# Design review of a nanobody against a cyanobacterial XRE family transcriptional regulator

The nanobody covers a largely hydrophobic surface on an XRE family transcriptional regulator from Cyanobacteriota, formed by the strands at both ends of the target chain, a loop and nearby helical segments. All structures and outcomes here are computed rather than measured, and may be mistaken.

Target sequence: MTVICTLRQFIQERNLTQLKVAQDTGLSPTIIGNLSNNRFSRIDVQTAERLCKYLSCEFGDLFKIQN

Starting nanobody: QVQLVESGGGLVQPGGSLRLSCAASGFTFSEEYFQIMGWFRQAPGQGLEAVAAIIVSFGVPYYADSVKGRFTISRDNSKNTLYLQMNSLRAEDTAVYYCAADSEGSVDFTTDADYWGQGTLVTVSS

Numbering is sequential along each chain, with no antibody scheme. Target residues are labelled as such, and all others belong to the binder.

Initially, CDR1 forms backbone hydrogen bonds with target Ile43 and Val45, and CDR3 with target Met1, Val3 and Ser41. CDR2 covers target Phe59, Gly60 and Ile65. Each variant is built on the incumbent, the best design so far, and compared with it.

Variant 1. If I55P, V60Y, Y62H and V107I are made, the nanobody is predicted to bind far worse. In the incumbent, the three CDR2 residues span a patch including target Phe59 and Ile65, while Val107 lies between target Val3 and the loop. Proline may distort the CDR2 strand, but the variant cannot be placed reliably and no single mutation can be blamed.

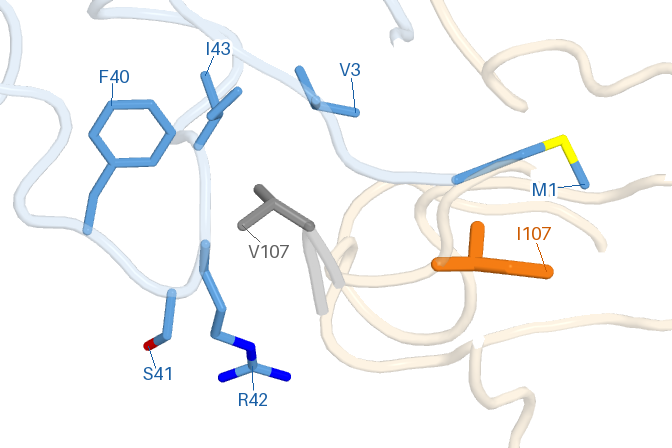
V107I overlaid on the earlier pose near target Val3 and Phe40 to Ile43, with the old side chain gray, the new one orange and target residues blue. These views use one predicted model apiece and draw its polar contacts as dashes; the text goes by what most predictions agree on, which may be fewer bonds.

Variant 2. For E31S, E32Y, F34V and F58Y, the computed result is a large loss of binding. Beforehand, Phe34 nestles among target Ile43, Val45, Ala48 and Phe63, and the other three residues lie around target Val45. No dependable model of the new complex emerges, so the cause is unresolved.

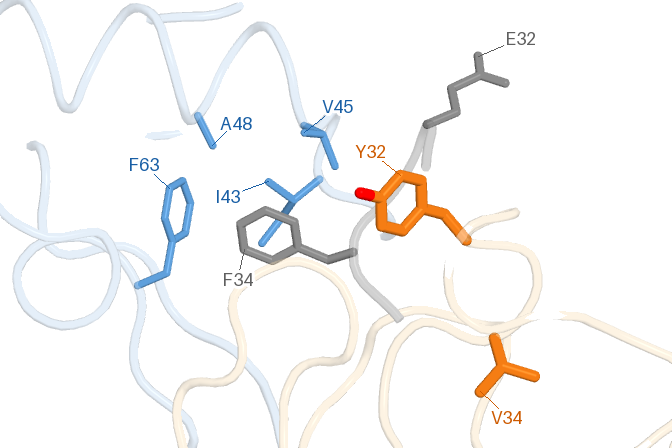
F34V and E32Y overlaid on the earlier pose, with target Ile43, Val45, Ala48 and Phe63.

Variant 3. Under E32K, interaction with the target is expected to be favoured. Glu32 in CDR1 holds a negative charge close to target Asp44, whereas lysine forms a salt bridge with it and keeps the backbone bond to target Val45. Exchanging repulsion for attraction probably explains the gain in this background. E32K is carried forward.

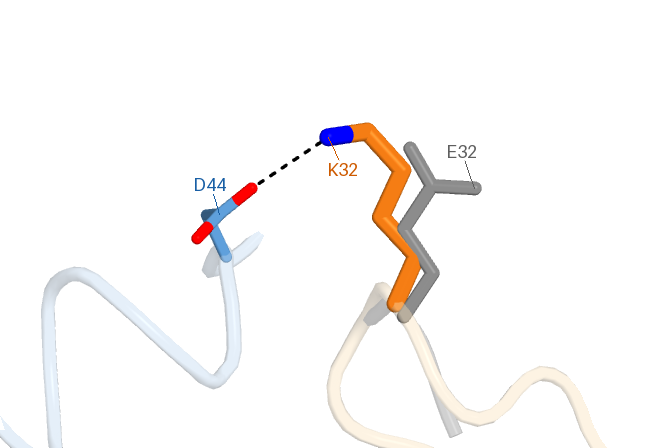
E32K beside target Asp44.

Variant 4. In this binder, F58Y reduces predicted binding. Phe58 in CDR2 rests against target Val45 and Phe59. Tyrosine keeps only the latter, which Phe34 and Ile55 now also reach. The added hydroxyl may be awkward to accommodate in these nonpolar surroundings, and Phe58 stays.

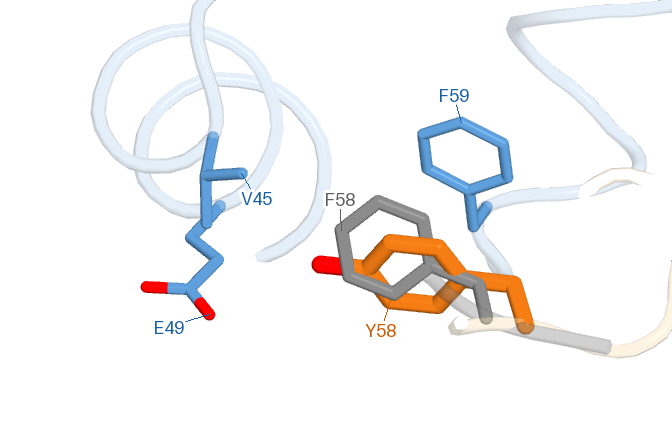
F58Y with target Val45, Glu49 and Phe59.

Variant 5. Applied together, F34W, I55Y, Y62L and F109R are predicted to be highly detrimental to binding. They enlarge two residues facing hydrophobic surface, remove the tyrosine that hydrogen-bonds to target Asn67, and put a charge where Phe109 meets target Met1. Any of these could hurt, but the variant's placement is too uncertain to say which.

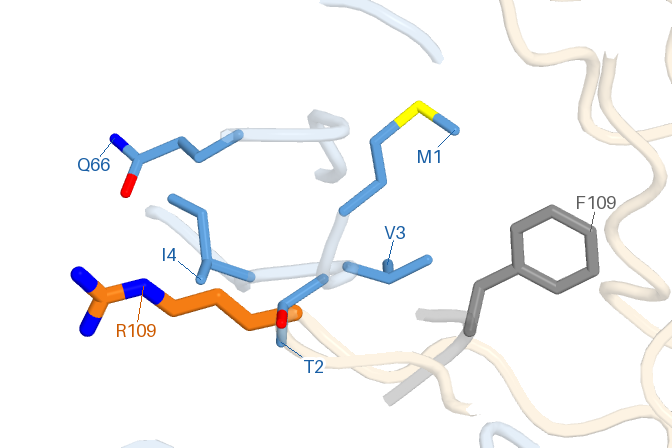
F109R overlaid on the earlier pose, with target Met1 to Ile4 and Gln66.

Variant 6. With D108T, modelled binding improves. Both side chains at this CDR3 position only graze target Met1 and Thr2, so direct contacts do not explain the gain. Elsewhere, Val107 gains a backbone hydrogen bond to target Thr2 and Phe34 reaches target Val3, while Thr110 and framework Phe40 let go of target Met1. CDR3 may be settling differently against the strand. D108T joins the incumbent.

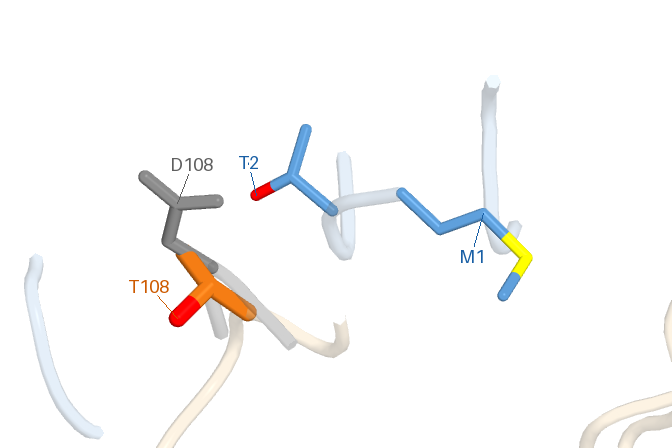
D108T beside target Met1 and Thr2.

Variant 7. If F34L, V60I, G105H and T108G are made, binding is expected to be far worse. Leu34 keeps target Ile43 and reaches target Phe59, but loses the ring's contacts with target Val3, Val45, Ala48 and Phe63. Ile60 gives up target Gly60, while positions 105 and 108 remain peripheral. Altered packing and a more flexible CDR3 could both contribute, though neither is isolated.

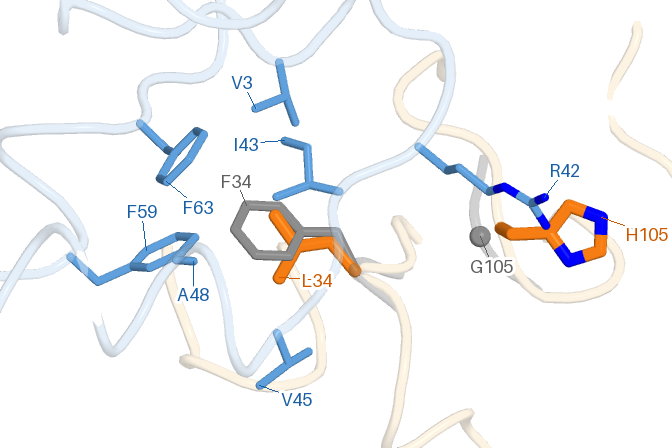
F34L and G105H with target Val3, Arg42, Ile43, Val45, Ala48, Phe59 and Phe63.

Variant 8. For A53L, the prediction is a large loss of binding relative to the incumbent. Ala53 in CDR2 touches target Met1. Leucine keeps that contact and adds target Ile65, but Tyr62 no longer lies against target Asn67. The larger side chain probably crowds a space suited to alanine, at a cost the added contact cannot repay.

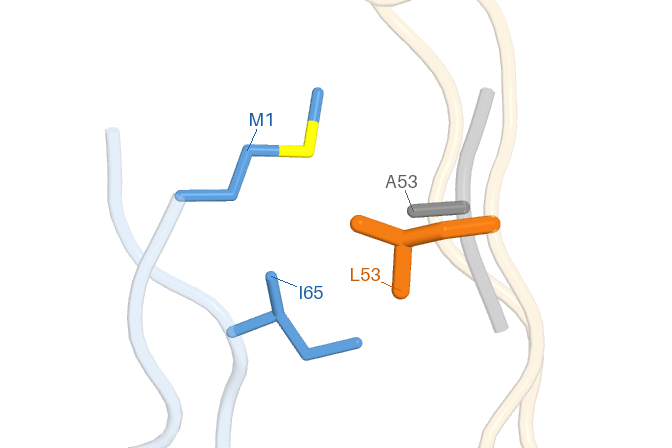
A53L with target Met1 and Ile65.

Variant 9. Under F109L, the modelled interaction is favoured. Leucine preserves both the backbone bonding and the packing between this CDR3 position and target Met1. Framework Phe40 regains that methionine and Thr108 settles against target Thr2, suggesting that a smaller hydrophobic residue lets the target's N-terminus seat more closely. F109L is kept.

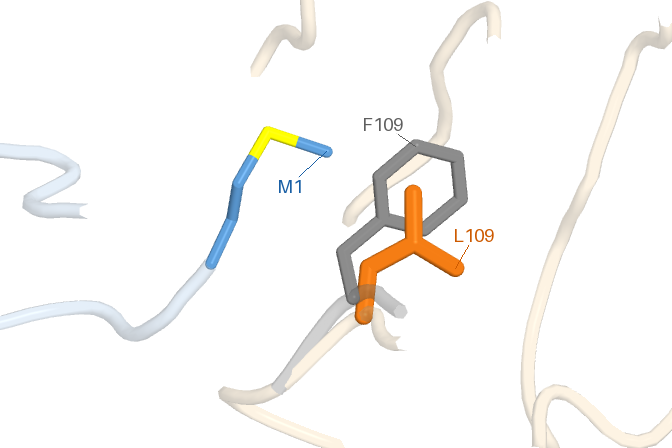
F109L against target Met1.

Variant 10. In the updated incumbent, F58Y sharply reduces predicted binding. Here Phe58 contacts only target Phe59, and tyrosine adds packing with target Val45 and a hydrogen bond to target Glu49. These contacts do not account for the loss, a reminder that a new hydrogen bond need not be a net benefit.

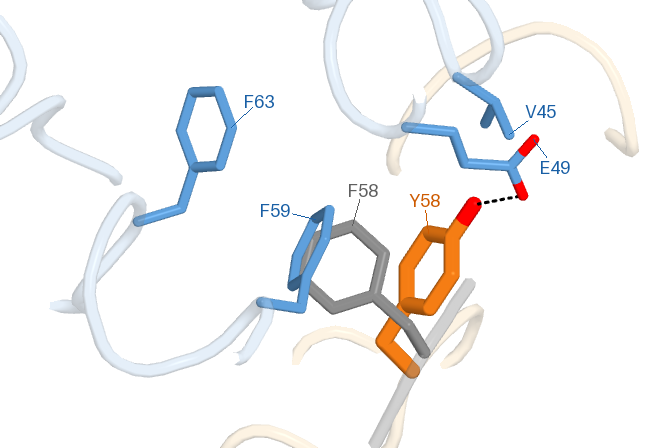
F58Y with target Val45, Glu49, Phe59 and Phe63.

Variant 11. Applied to this binder, F34Y, F58L, G105N and T108S are predicted to be detrimental to binding. Tyr34 and Asn105 make no lasting contact, Ser108 loosens from target Thr2, and Glu104 loses a backbone hydrogen bond to target Arg42. Leu58 takes up target Ile43, Ala48 and Phe63, former partners of Phe34. That hydrophobic pocket may reject the hydroxyl of Tyr34, although the other mutations cloud the inference.

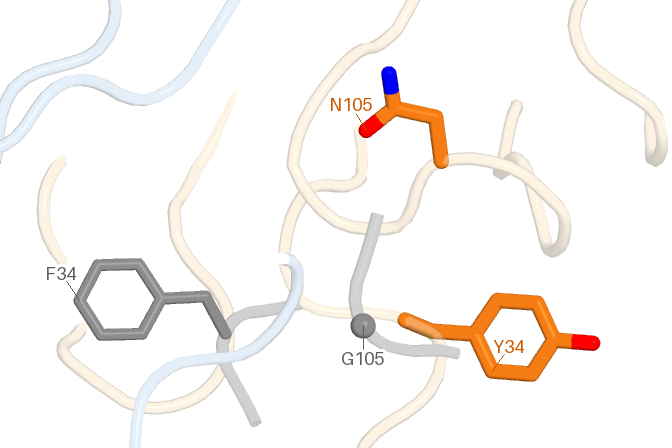
F34Y and G105N with the old binder laid onto the new pose, and no target residue near enough to draw.

Variant 12. With V107I, predicted binding holds about steady. Isoleucine keeps valine's backbone bond to target Val3 and its packing there and along target Phe40 to Ile43, adding a backbone hydrogen bond to target Thr2. The site appears to accept an extra carbon without rewarding it, so Val107 stays.

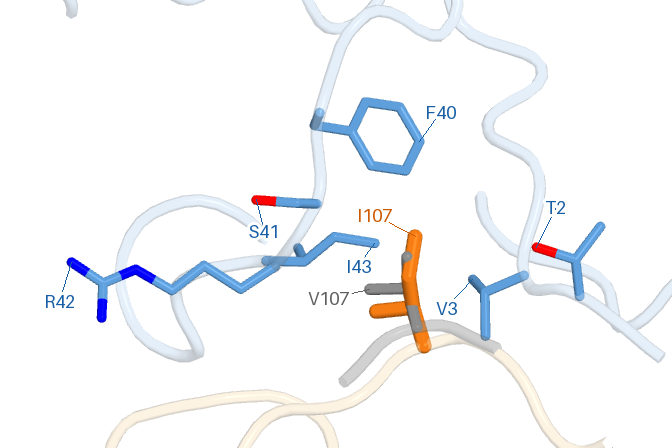
V107I with target Thr2, Val3 and Phe40 to Ile43.

Variant 13. If F34V, S57R, F58Y and G105S are made, the nanobody is predicted to bind better. Where Ser57 only brushes target Val45, arginine lies against it and forms a salt bridge with target Glu49, to which Tyr58 also hydrogen-bonds. Val34 keeps its backbone bond but packs on a smaller patch, target Ile43 and Phe59, and Ser105 remains marginal. Since F58Y alone is unfavourable, the new neighbours may be what accommodates it, perhaps through room freed at position 34. All four are carried forward and share the credit.

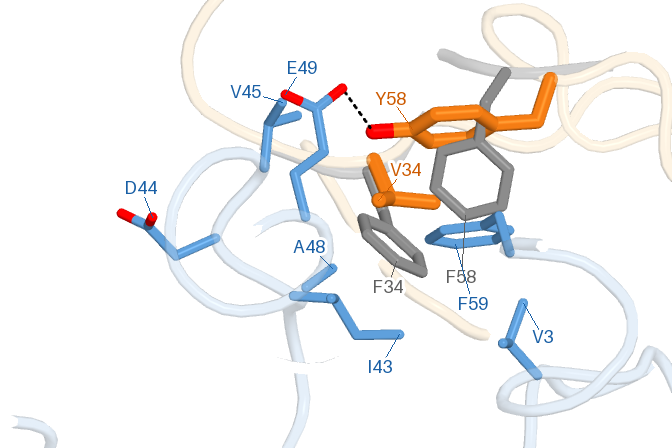
F34V and F58Y with target Val3, Ile43 to Val45, Ala48, Glu49 and Phe59.

Variant 14. For K32N, computed binding is roughly at parity with the incumbent. Lys32 no longer bridges to target Asp44 in this background, and asparagine supplies the same backbone bond to target Val45. Lys32 is retained.

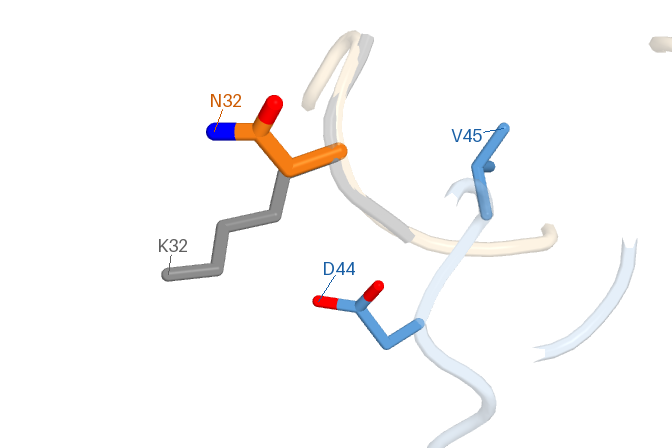
K32N with target Asp44 and Val45.

Variant 15. Under K32E, the interaction is expected to be essentially unaffected. The restored glutamate keeps the backbone bond to target Val45 without its original close approach to target Asp44. The charge preference seen in variant 3 therefore seems to depend on the surrounding interface. The incumbent stands.

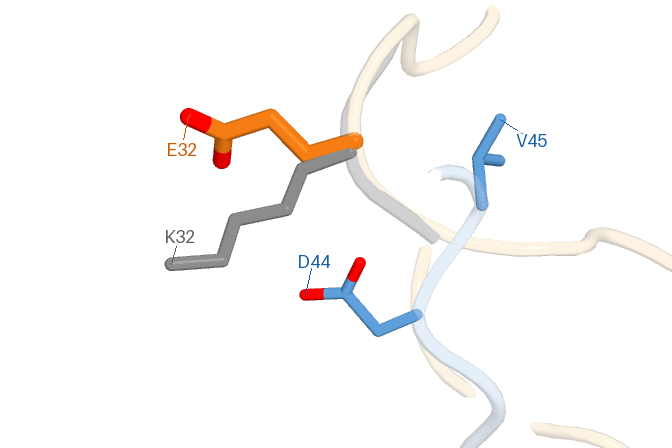
K32E with target Asp44 and Val45.

Variant 16. In this binder, R57V reduces predicted binding. Valine loses both the salt bridge to target Glu49 and the contact with target Val45, and Tyr58 stops packing against that glutamate. This single mutation supports a contribution from Arg57, probably through both reach and charge, and the arginine stays.

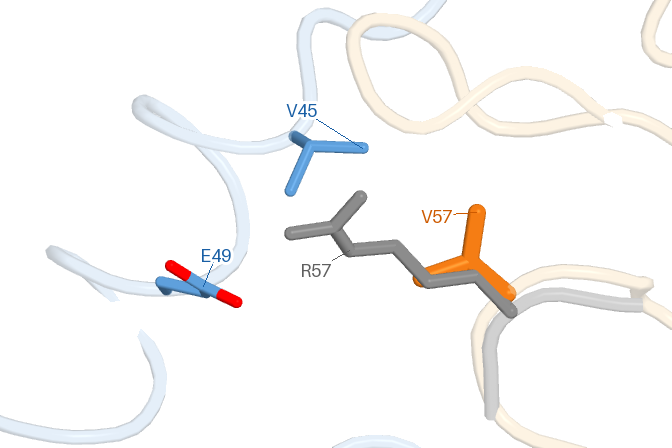
R57V with target Val45 and Glu49.

The best design overall is variant 13, which carries E32K, F34V, S57R, F58Y, G105S, D108T and F109L. It is predicted to bind far better than the starting nanobody, and its interface is modelled with confidence.

Final sequence: QVQLVESGGGLVQPGGSLRLSCAASGFTFSEKYVQIMGWFRQAPGQGLEAVAAIIVRYGVPYYADSVKGRFTISRDNSKNTLYLQMNSLRAEDTAVYYCAADSESSVTLTTDADYWGQGTLVTVSS

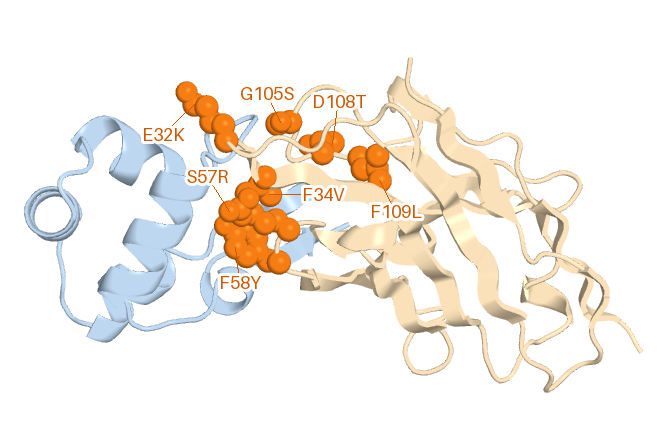
The final complex, with the target pale blue, the binder pale orange and side chains that differ from the start as orange spheres.

Against this target, the predictions favour backbone hydrogen bonds from positions 32, 34, 107 and 109, surrounded by closely fitted hydrophobic side chains. Target Met1 is best served by leucine at 109 and a small alanine at 53, with threonine preferred to aspartate at 108, beside target Thr2. Valine or isoleucine suits 107. Ile55, Val60 and Tyr62 cover the target's C-terminal region, although none is tested alone.

Near target Val45, Glu49 and Phe59, the predictions favour a long, positive Arg57 in combination with Tyr58 and a compact Val34. In that setting, the charge at 32 matters little. They argue against bulk at 53, a short nonpolar residue at 57, and tyrosine at 58 without its accompanying mutations.